# Shaping an antibody Fv against human cadherin-15

The binder covers a patch of strands on a cadherin domain of human cadherin-15, together with the loops and short helices beside them. This surface offers exposed backbone, several arginines, and histidine and proline rings.

Target sequence: VLAPPPPGSLCSEPHQGPGLLLGATDEDLPPHGAPFHFQLSPRLPELGRNWSLSQVNVSHARLRPRHQVPEGLHRLSLLLRDSGQPPQQREQPLNVTVCRCGKDGVCLP

Starting Fv: VH: QVQLVQSGAEVKKPGASVKVSCKASGYGALFSIIHWVRQAPGQGLEWMGYIDLLDGKTKYNEKFKGKATMTSDTSASTAYMELSSLRSDDTAVYYCARQDNPYNPLDYWGQGTTVTVSS VL: DIVMTQSPSTLSASVGDRVTITCKASQSIGIDLAWYQQKPGKAPKLLISDASFLESGVPSRFSGSGSGTEFTLTISSLQPDDFATYFCQQYYDYPWTFGQGTKLEIK

Predicted starting complex, target first:
């Protein structure tokens, strides 16, 4: 079972700051390893209206808001897939804290 | 980086069939959702449907149901589109293009495959 | 089907000009709109996603705006490389649909 990623923060304004980098390791989905794919959970189709998720490398994806989202805690769900034969997948909860950021892309207190 | 490389140009007679391939390469290529888009000569772009390379799930534009058949070979990271019962108005460039997540637009495009249908 | 209508169909402009291309949707699509550039004999290239997000490697003179039913693509200072055809595309609902295109020509 995948461990949830560590708590992370995102800026409320879209495209501000680096977004949230999500990762998995080779042992997150035994017996299969990288490359891994991250997808917004299809069980919650409204996620795609508010959030963008793009593959960065074989084991990482980046989450960003598509438009301004309210500050506070957001409970998202991801579908994580591996490159096994057959490929395996898991739903993975993700809690994201949205904050207001300064010009440097860092959360304001 | 994903690259999409399509099969070469085809010239066909009416009534024939053609199968166009689209090979995805680069890391993450296996997780591509491959969309097919056609462009008739001098015309705009028309969405035909998609296939998810990983699980073979498809969706067709109703206009092309019965005309186009989309398949994949997951082990080769390749999508195929077969056009049947070709007519002269099927003459077009057929593009494959990649979507990395269901709610994202098409970020990588193949070079296009010209299909010409003439008697 | 959601109809995407671009204006103008053809636009003549000079290097250095500011140009604006408009795309209208027949129903609200939120911000689920992309802009593509296509040069003769080439595949389209994604410029802008989510109505206003500039894709990596795209020059900053390109910008997008709008939501709902009306969207614009702006090139703030036209360069020789920008003469091409531009398409908008909605990805809000299936079937996905493109605008008819705007050909940007040198004056």

All structures and binding outcomes here are computed predictions, not experimental measurements. Residues are numbered sequentially along each chain, not by an antibody convention. Each round alters the working design, the best variant so far, and is judged against it.

## Round 1: heavy-chain F31Q

Given heavy-chain F31Q, binding is expected to diminish. In CDR-H1, Phe31 rests against target Pro35, Phe36, His37, Arg81 and Asp82. The glutamine variant has no reliable modelled pose, but a flexible amide plausibly covers this patch less well than a flat ring. Phe31 stays.

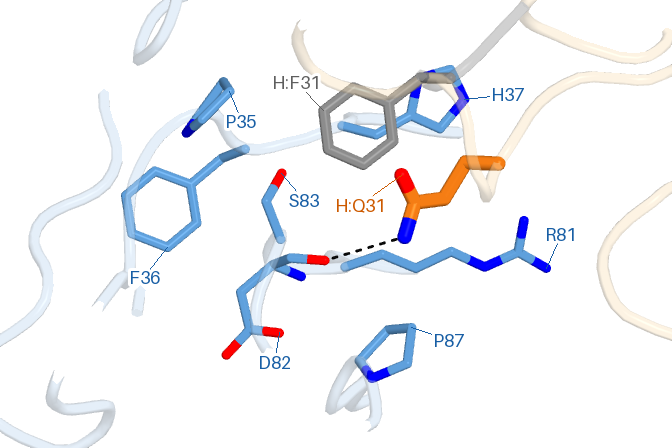
Heavy-chain F31Q near target Pro35, His37 and Arg81, with the old side chain gray, the new one orange and target residues blue. Each close-up shows one of several predicted models, with close polar atoms joined by dashes; the text follows the consensus of the predictions, so the two can differ.

## Round 2: heavy-chain Y103W

In predicted binding, the heavy-chain Y103W variant is impaired. Tyr103 of CDR-H3 lies against target Pro45 and Gly48 and hydrogen-bonds to the Pro45 backbone, while its own backbone bonds to target Arg66. Tryptophan is bulkier and lacks the hydroxyl. Either difference could matter, as the variant cannot be placed with confidence. Tyr103 is retained.

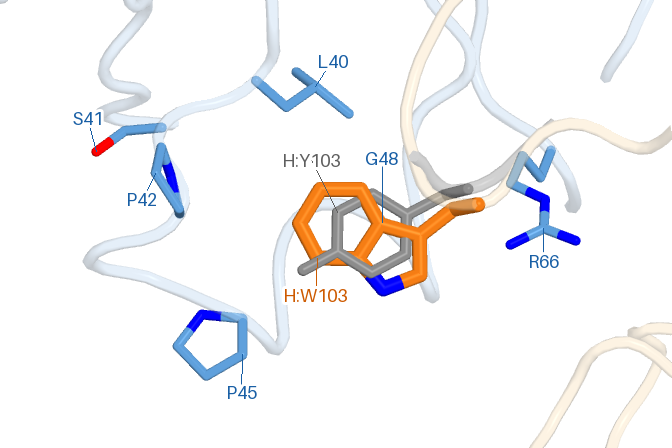
Heavy-chain Y103W beside target Pro45, Gly48 and Arg66.

## Round 3: light-chain D50F

The light-chain D50F variant is dropped, as it is predicted to bind worse. Asp50 in CDR-L2 forms a salt bridge with target Arg66. The new pose is uncertain, but phenylalanine cannot supply that charge pairing, which probably explains the loss.

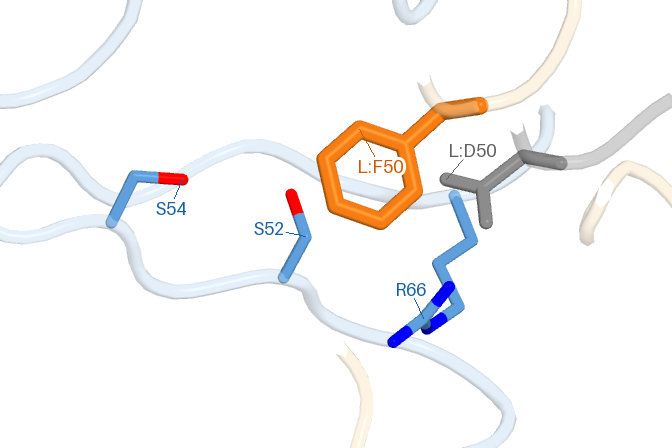
Light-chain D50F with target Ser52, Ser54 and Arg66.

## Round 4: heavy-chain L54I/N101Y

The heavy-chain L54I/N101Y variant's modelled grip is looser than before. Leu54 in CDR-H2 touches target Arg81 and Pro87, while Asn101 in CDR-H3 bonds to the backbone of target Phe38 and leans on Gln39. Isoleucine moves a branch closer to the main chain, and tyrosine replaces a small amide with a ring. No dependable pose emerges and the effects cannot be separated, so both are set aside.

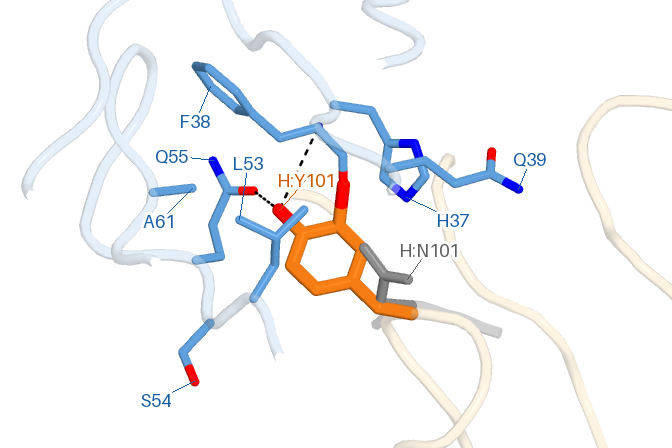
Heavy-chain N101Y among target Phe38, Gln39 and Leu53.

## Round 5: heavy-chain N101Q

Assessed for binding, heavy-chain N101Q is predicted to be stronger than the working design. Gln101 keeps asparagine's contacts with target Phe38 and Gln39, adds a hydrogen bond to the Leu40 backbone and packs against Leu53. The extra methylene seems to carry the same amide farther along the strand.

Elsewhere, light-chain Asp50 gains a salt bridge to target Arg64, and the backbone of heavy-chain Asp100 loses its bond to target His37. N101Q enters the working design.

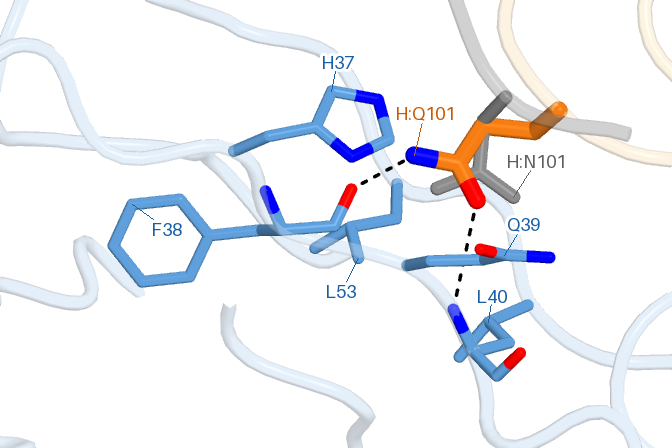
Heavy-chain N101Q with target Phe38, Gln39, Leu40 and Leu53.

## Round 6: heavy-chain Y27F

The binder bearing heavy-chain Y27F is computed to engage the target less tightly than the working design does. Tyr27 of CDR-H1 currently lies against target Pro35 and Gln55. Phenylalanine keeps these neighbours and adds Asn57 and Val58, so the contacts do not explain the decline. The hydroxyl may suit this polar neighbourhood, and Tyr27 remains.

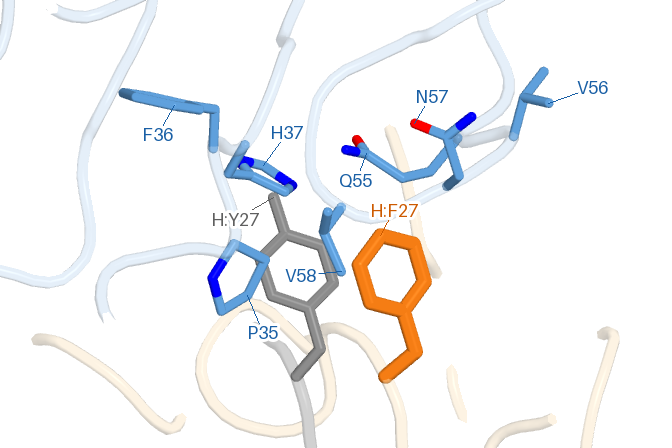
Heavy-chain Y27F near target Pro35, Gln55, Asn57 and Val58.

## Round 7: heavy-chain F31R

With heavy-chain F31R, expected binding is greatly diminished. Phe31 sits against target His37 and Arg81, whereas the arginine variant yields no trustworthy pose. Repulsion from Arg81 may compound the loss of ring packing that glutamine also entails. Phe31 is kept.

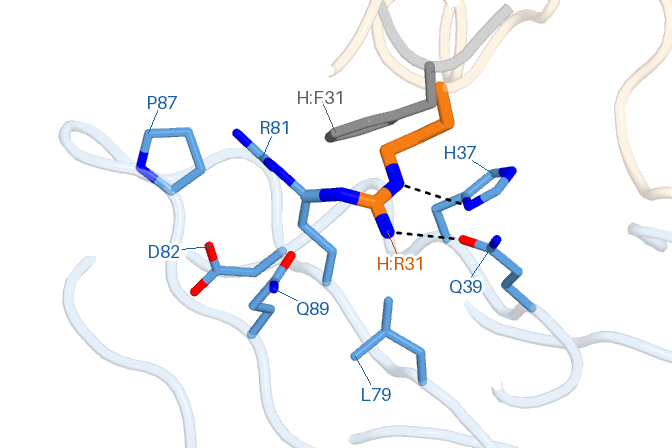
Heavy-chain F31R beside target His37, Gln39 and Arg81.

## Round 8: light-chain G30R

In predicted binding, the light-chain G30R variant is improved. Gly30 in CDR-L1 has no lasting contact with the target, but arginine reaches a short helix and hydrogen-bonds to the backbone of target Arg49. This bond apparently outweighs the cost of bringing like charges together. G30R is carried forward.

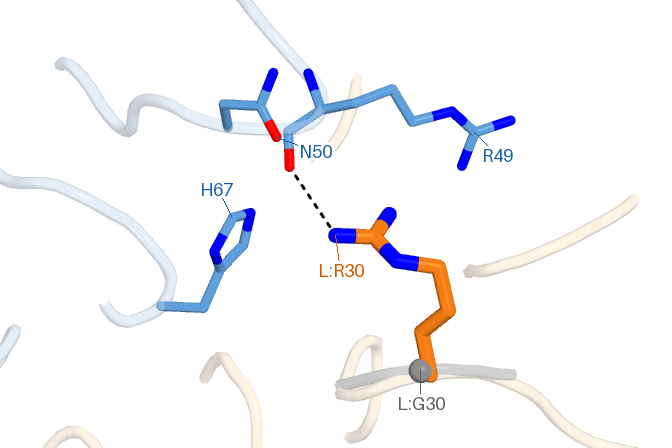
Light-chain G30R with target Arg49, Asn50 and His67.

## Round 9: light-chain D50L

The light-chain D50L variant is discarded, with far worse predicted binding. Asp50 now pairs with target Arg64 as well as Arg66. Leucine is similarly branched but uncharged, and its pose is unresolved. Together with the phenylalanine result, this suggests that the position needs a carboxylate more than hydrophobic bulk.

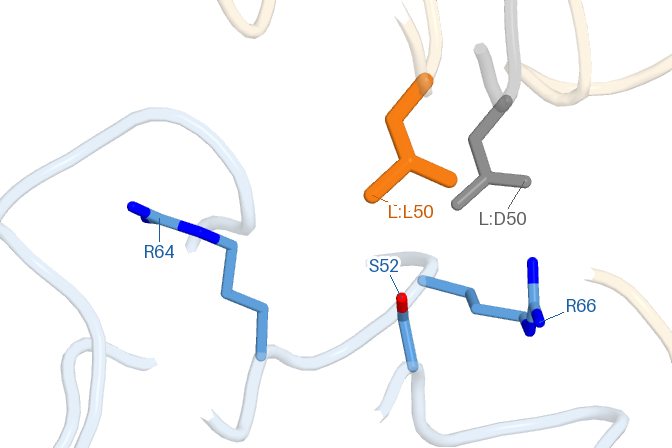
Light-chain D50L near target Ser52, Arg64 and Arg66.

## Round 10: heavy-chain D100E / light-chain S49R

With heavy-chain D100E and light-chain S49R, the modelled grip is far tighter than before. Asp100 in CDR-H3 only grazes target His37, Leu53, Ser54 and Gln55, whereas the longer glutamate hydrogen-bonds to the Gln55 backbone. In the light-chain framework, Ser49 brushes target Arg64, and its replacement arginine only skims target Ser54 and Arg64.

Other contacts shift too. Heavy-chain Gln101 gains a bond to the target Leu53 backbone, and target His67 gains a bond from light-chain Arg30 and packing from light-chain Ile31. Heavy-chain Tyr27 loses a bond to the target Val56 backbone, and heavy-chain Tyr103 and Asn104 lose theirs to target Arg66. Glutamate's reach is a plausible cause, but neither substitution is tested alone. Both join the working design.

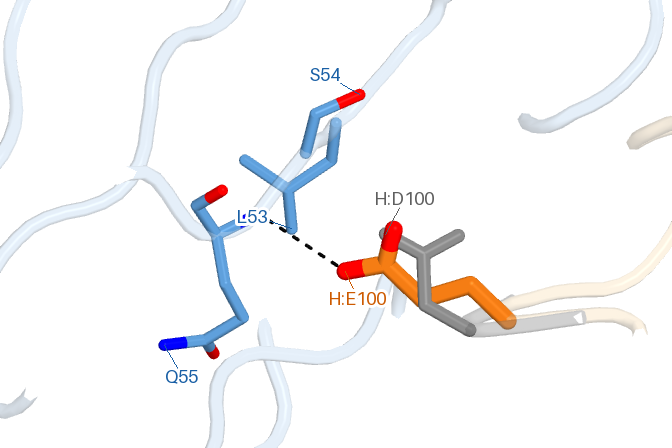
Heavy-chain D100E alongside target Leu53, Ser54 and Gln55.

## Round 11: light-chain S52G/F53R

When light-chain S52G/F53R is assessed, it is predicted to bind less strongly than the working design. In CDR-L2, Ser52 hydrogen-bonds to target His15, and Phe53 covers target Pro14, His15 and Arg64. Glycine makes no stable contact, and arginine trades the ring's packing for a bond to the target's own Ser52.

Light-chain Tyr92 gains contact with target Arg49, but heavy-chain Gln101 loses its bond to target Leu53, and light-chain Asp50 its bridge to target Arg64. Either substitution could be responsible, and neither is kept.

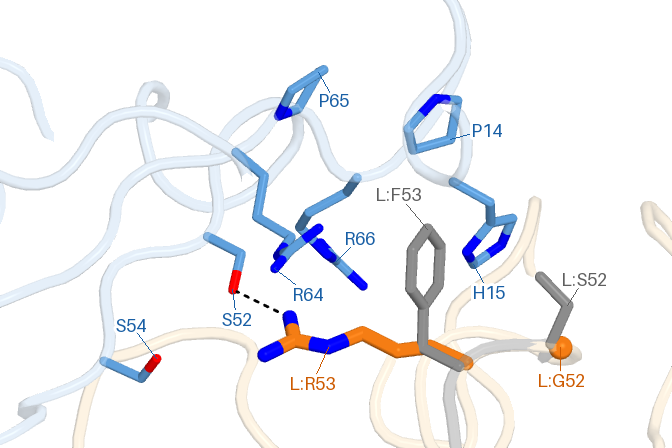
Light-chain S52G/F53R with target Pro14, His15, Ser52 and Arg64.

## Round 12: heavy-chain E100K / light-chain R30E

The binder bearing heavy-chain E100K and light-chain R30E is computed to engage far less tightly than the working design. Lys100 bonds to the backbone of target Phe38 instead of Gln55. Glu30 gives up arginine's bonds to target Arg49 and His67 and scarcely meets Arg49, despite their opposite charges.

Heavy-chain Gln101 gains packing on target Leu40 but loses its Phe38 bond, perhaps displaced by the lysine, and heavy-chain Tyr27 leaves target Asn57 and Val58. The charge reversals cannot be judged separately, and both are rejected.

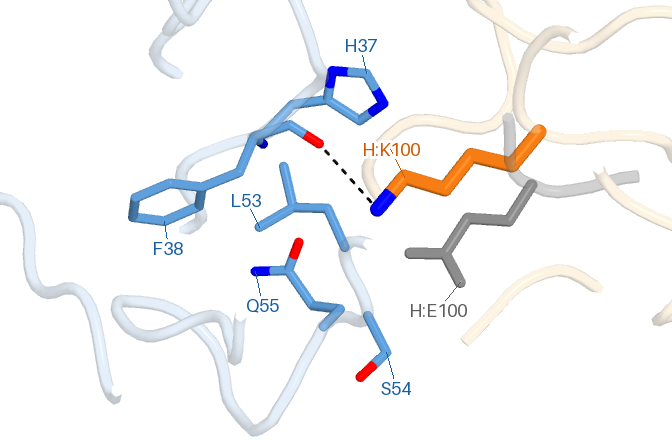
Heavy-chain E100K among target His37, Phe38 and Gln55.

## Round 13: heavy-chain F31H/Q101W

Given heavy-chain F31H/Q101W, binding is expected to fall sharply. His31 exchanges packing on target His37 and Arg81 for hydrogen bonds to Gln39 and Arg81. Trp101 spreads over target Gln39 through Pro42 and onto Pro45, but makes none of glutamine's backbone bonds.

Heavy-chain Glu100 switches from target Gln55 to His37, and heavy-chain Tyr27 again leaves target Asn57 and Val58. Lost backbone bonding is a likely contributor, though the change at position 31 may share the blame. The working design stands.

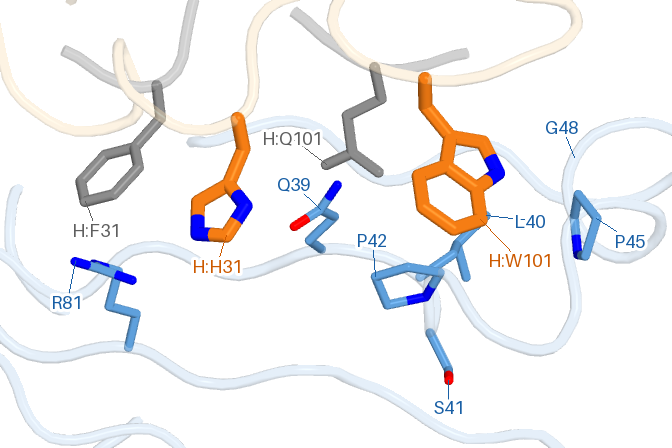
Heavy-chain F31H/Q101W near target Gln39, Leu40, Pro42 and Arg81.

## Round 14: light-chain S52D

Predicted binding is impaired in the light-chain S52D variant. Like serine, aspartate hydrogen-bonds to target His15, and it also packs against that residue. However, light-chain Phe53 loses contact with target Pro14 and His15, suggesting that the larger, charged side chain disturbs its neighbour. Ser52 stays.

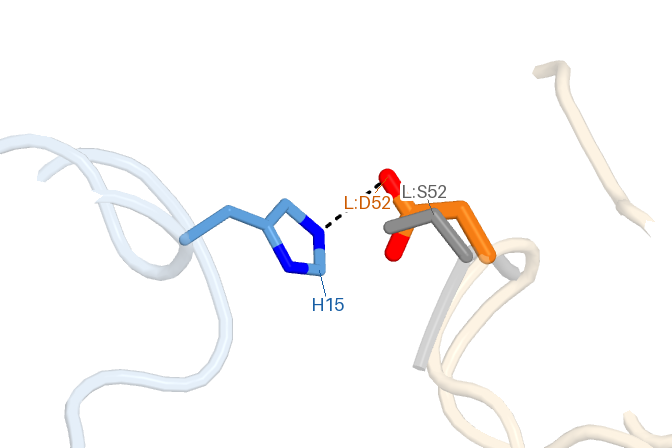
Light-chain S52D beside target His15.

## Round 15: light-chain F53L

The light-chain F53L variant is dropped, as it is predicted to bind far worse. Leucine still touches target His15 but misses Pro14 and Arg64. Light-chain Asp50 loses its bridge to target Arg64 and its packing on Arg66, and heavy-chain Gln101 loses its bond to target Leu53. Similar losses accompany arginine in round 11, so the ring may brace the surrounding interface.

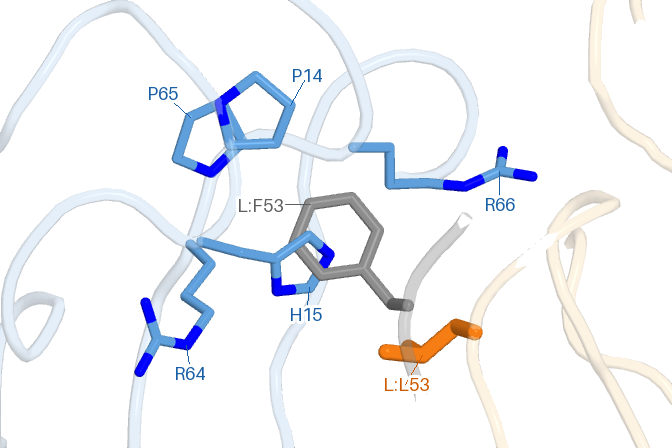
Light-chain F53L with target Pro14, His15, Arg64 and Arg66.

## The design with heavy-chain D100E/N101Q and light-chain G30R/S49R

This combination is the best of the series. It is predicted to bind far better than the starting Fv, and its interface is modelled with confidence.

Final Fv: VH: QVQLVQSGAEVKKPGASVKVSCKASGYGALFSIIHWVRQAPGQGLEWMGYIDLLDGKTKYNEKFKGKATMTSDTSASTAYMELSSLRSDDTAVYYCARQEQPYNPLDYWGQGTTVTVSS VL: DIVMTQSPSTLSASVGDRVTITCKASQSIRIDLAWYQQKPGKAPKLLIRDASFLESGVPSRFSGSGSGTEFTLTISSLQPDDFATYFCQQYYDYPWTFGQGTKLEIK

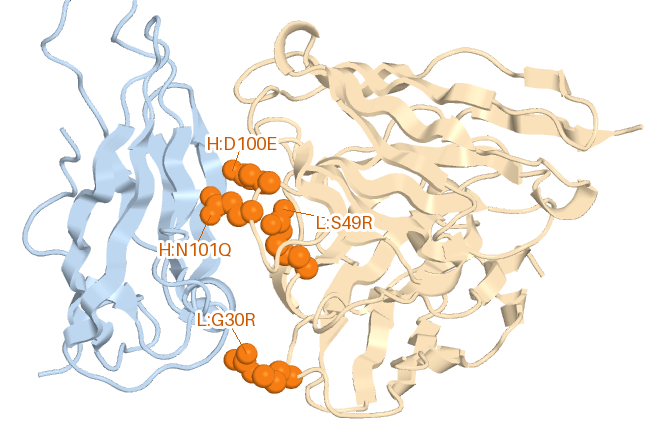
The whole complex, with the target pale blue, the binder pale orange and the substituted side chains as orange spheres.

## What this target wants from a binder

Along the target's strands, the predictions favor polar side chains long enough to reach backbone: heavy-chain Gln101 for target Phe38, Leu40 and Leu53, and heavy-chain Glu100 for target Gln55. The gain with Glu100 is seen only together with light-chain Arg49. Light-chain Arg30 likewise reaches backbone, at target Arg49.

Target Arg64 and Arg66 favor acidic partners, with light-chain Asp50 bridging both and light-chain Asp32 pairing with Arg66. Around these polar contacts, aromatic rings are preferred: heavy-chain Tyr27 by target Pro35 and Gln55, heavy-chain Phe31 on target His37 and Arg81, heavy-chain Tyr103 by target Gly48, and light-chain Phe53 on target Pro14, His15 and Arg64. A small serine at light-chain position 52 suits target His15.

The predictions argue against hydrophobic replacements for light-chain Asp50 and against exchanging those rings, even for similar side chains. On the less certain evidence of paired substitutions, they also disfavor bulky aromatics at heavy-chain position 101 and charge reversals at heavy-chain Glu100 and light-chain Arg30.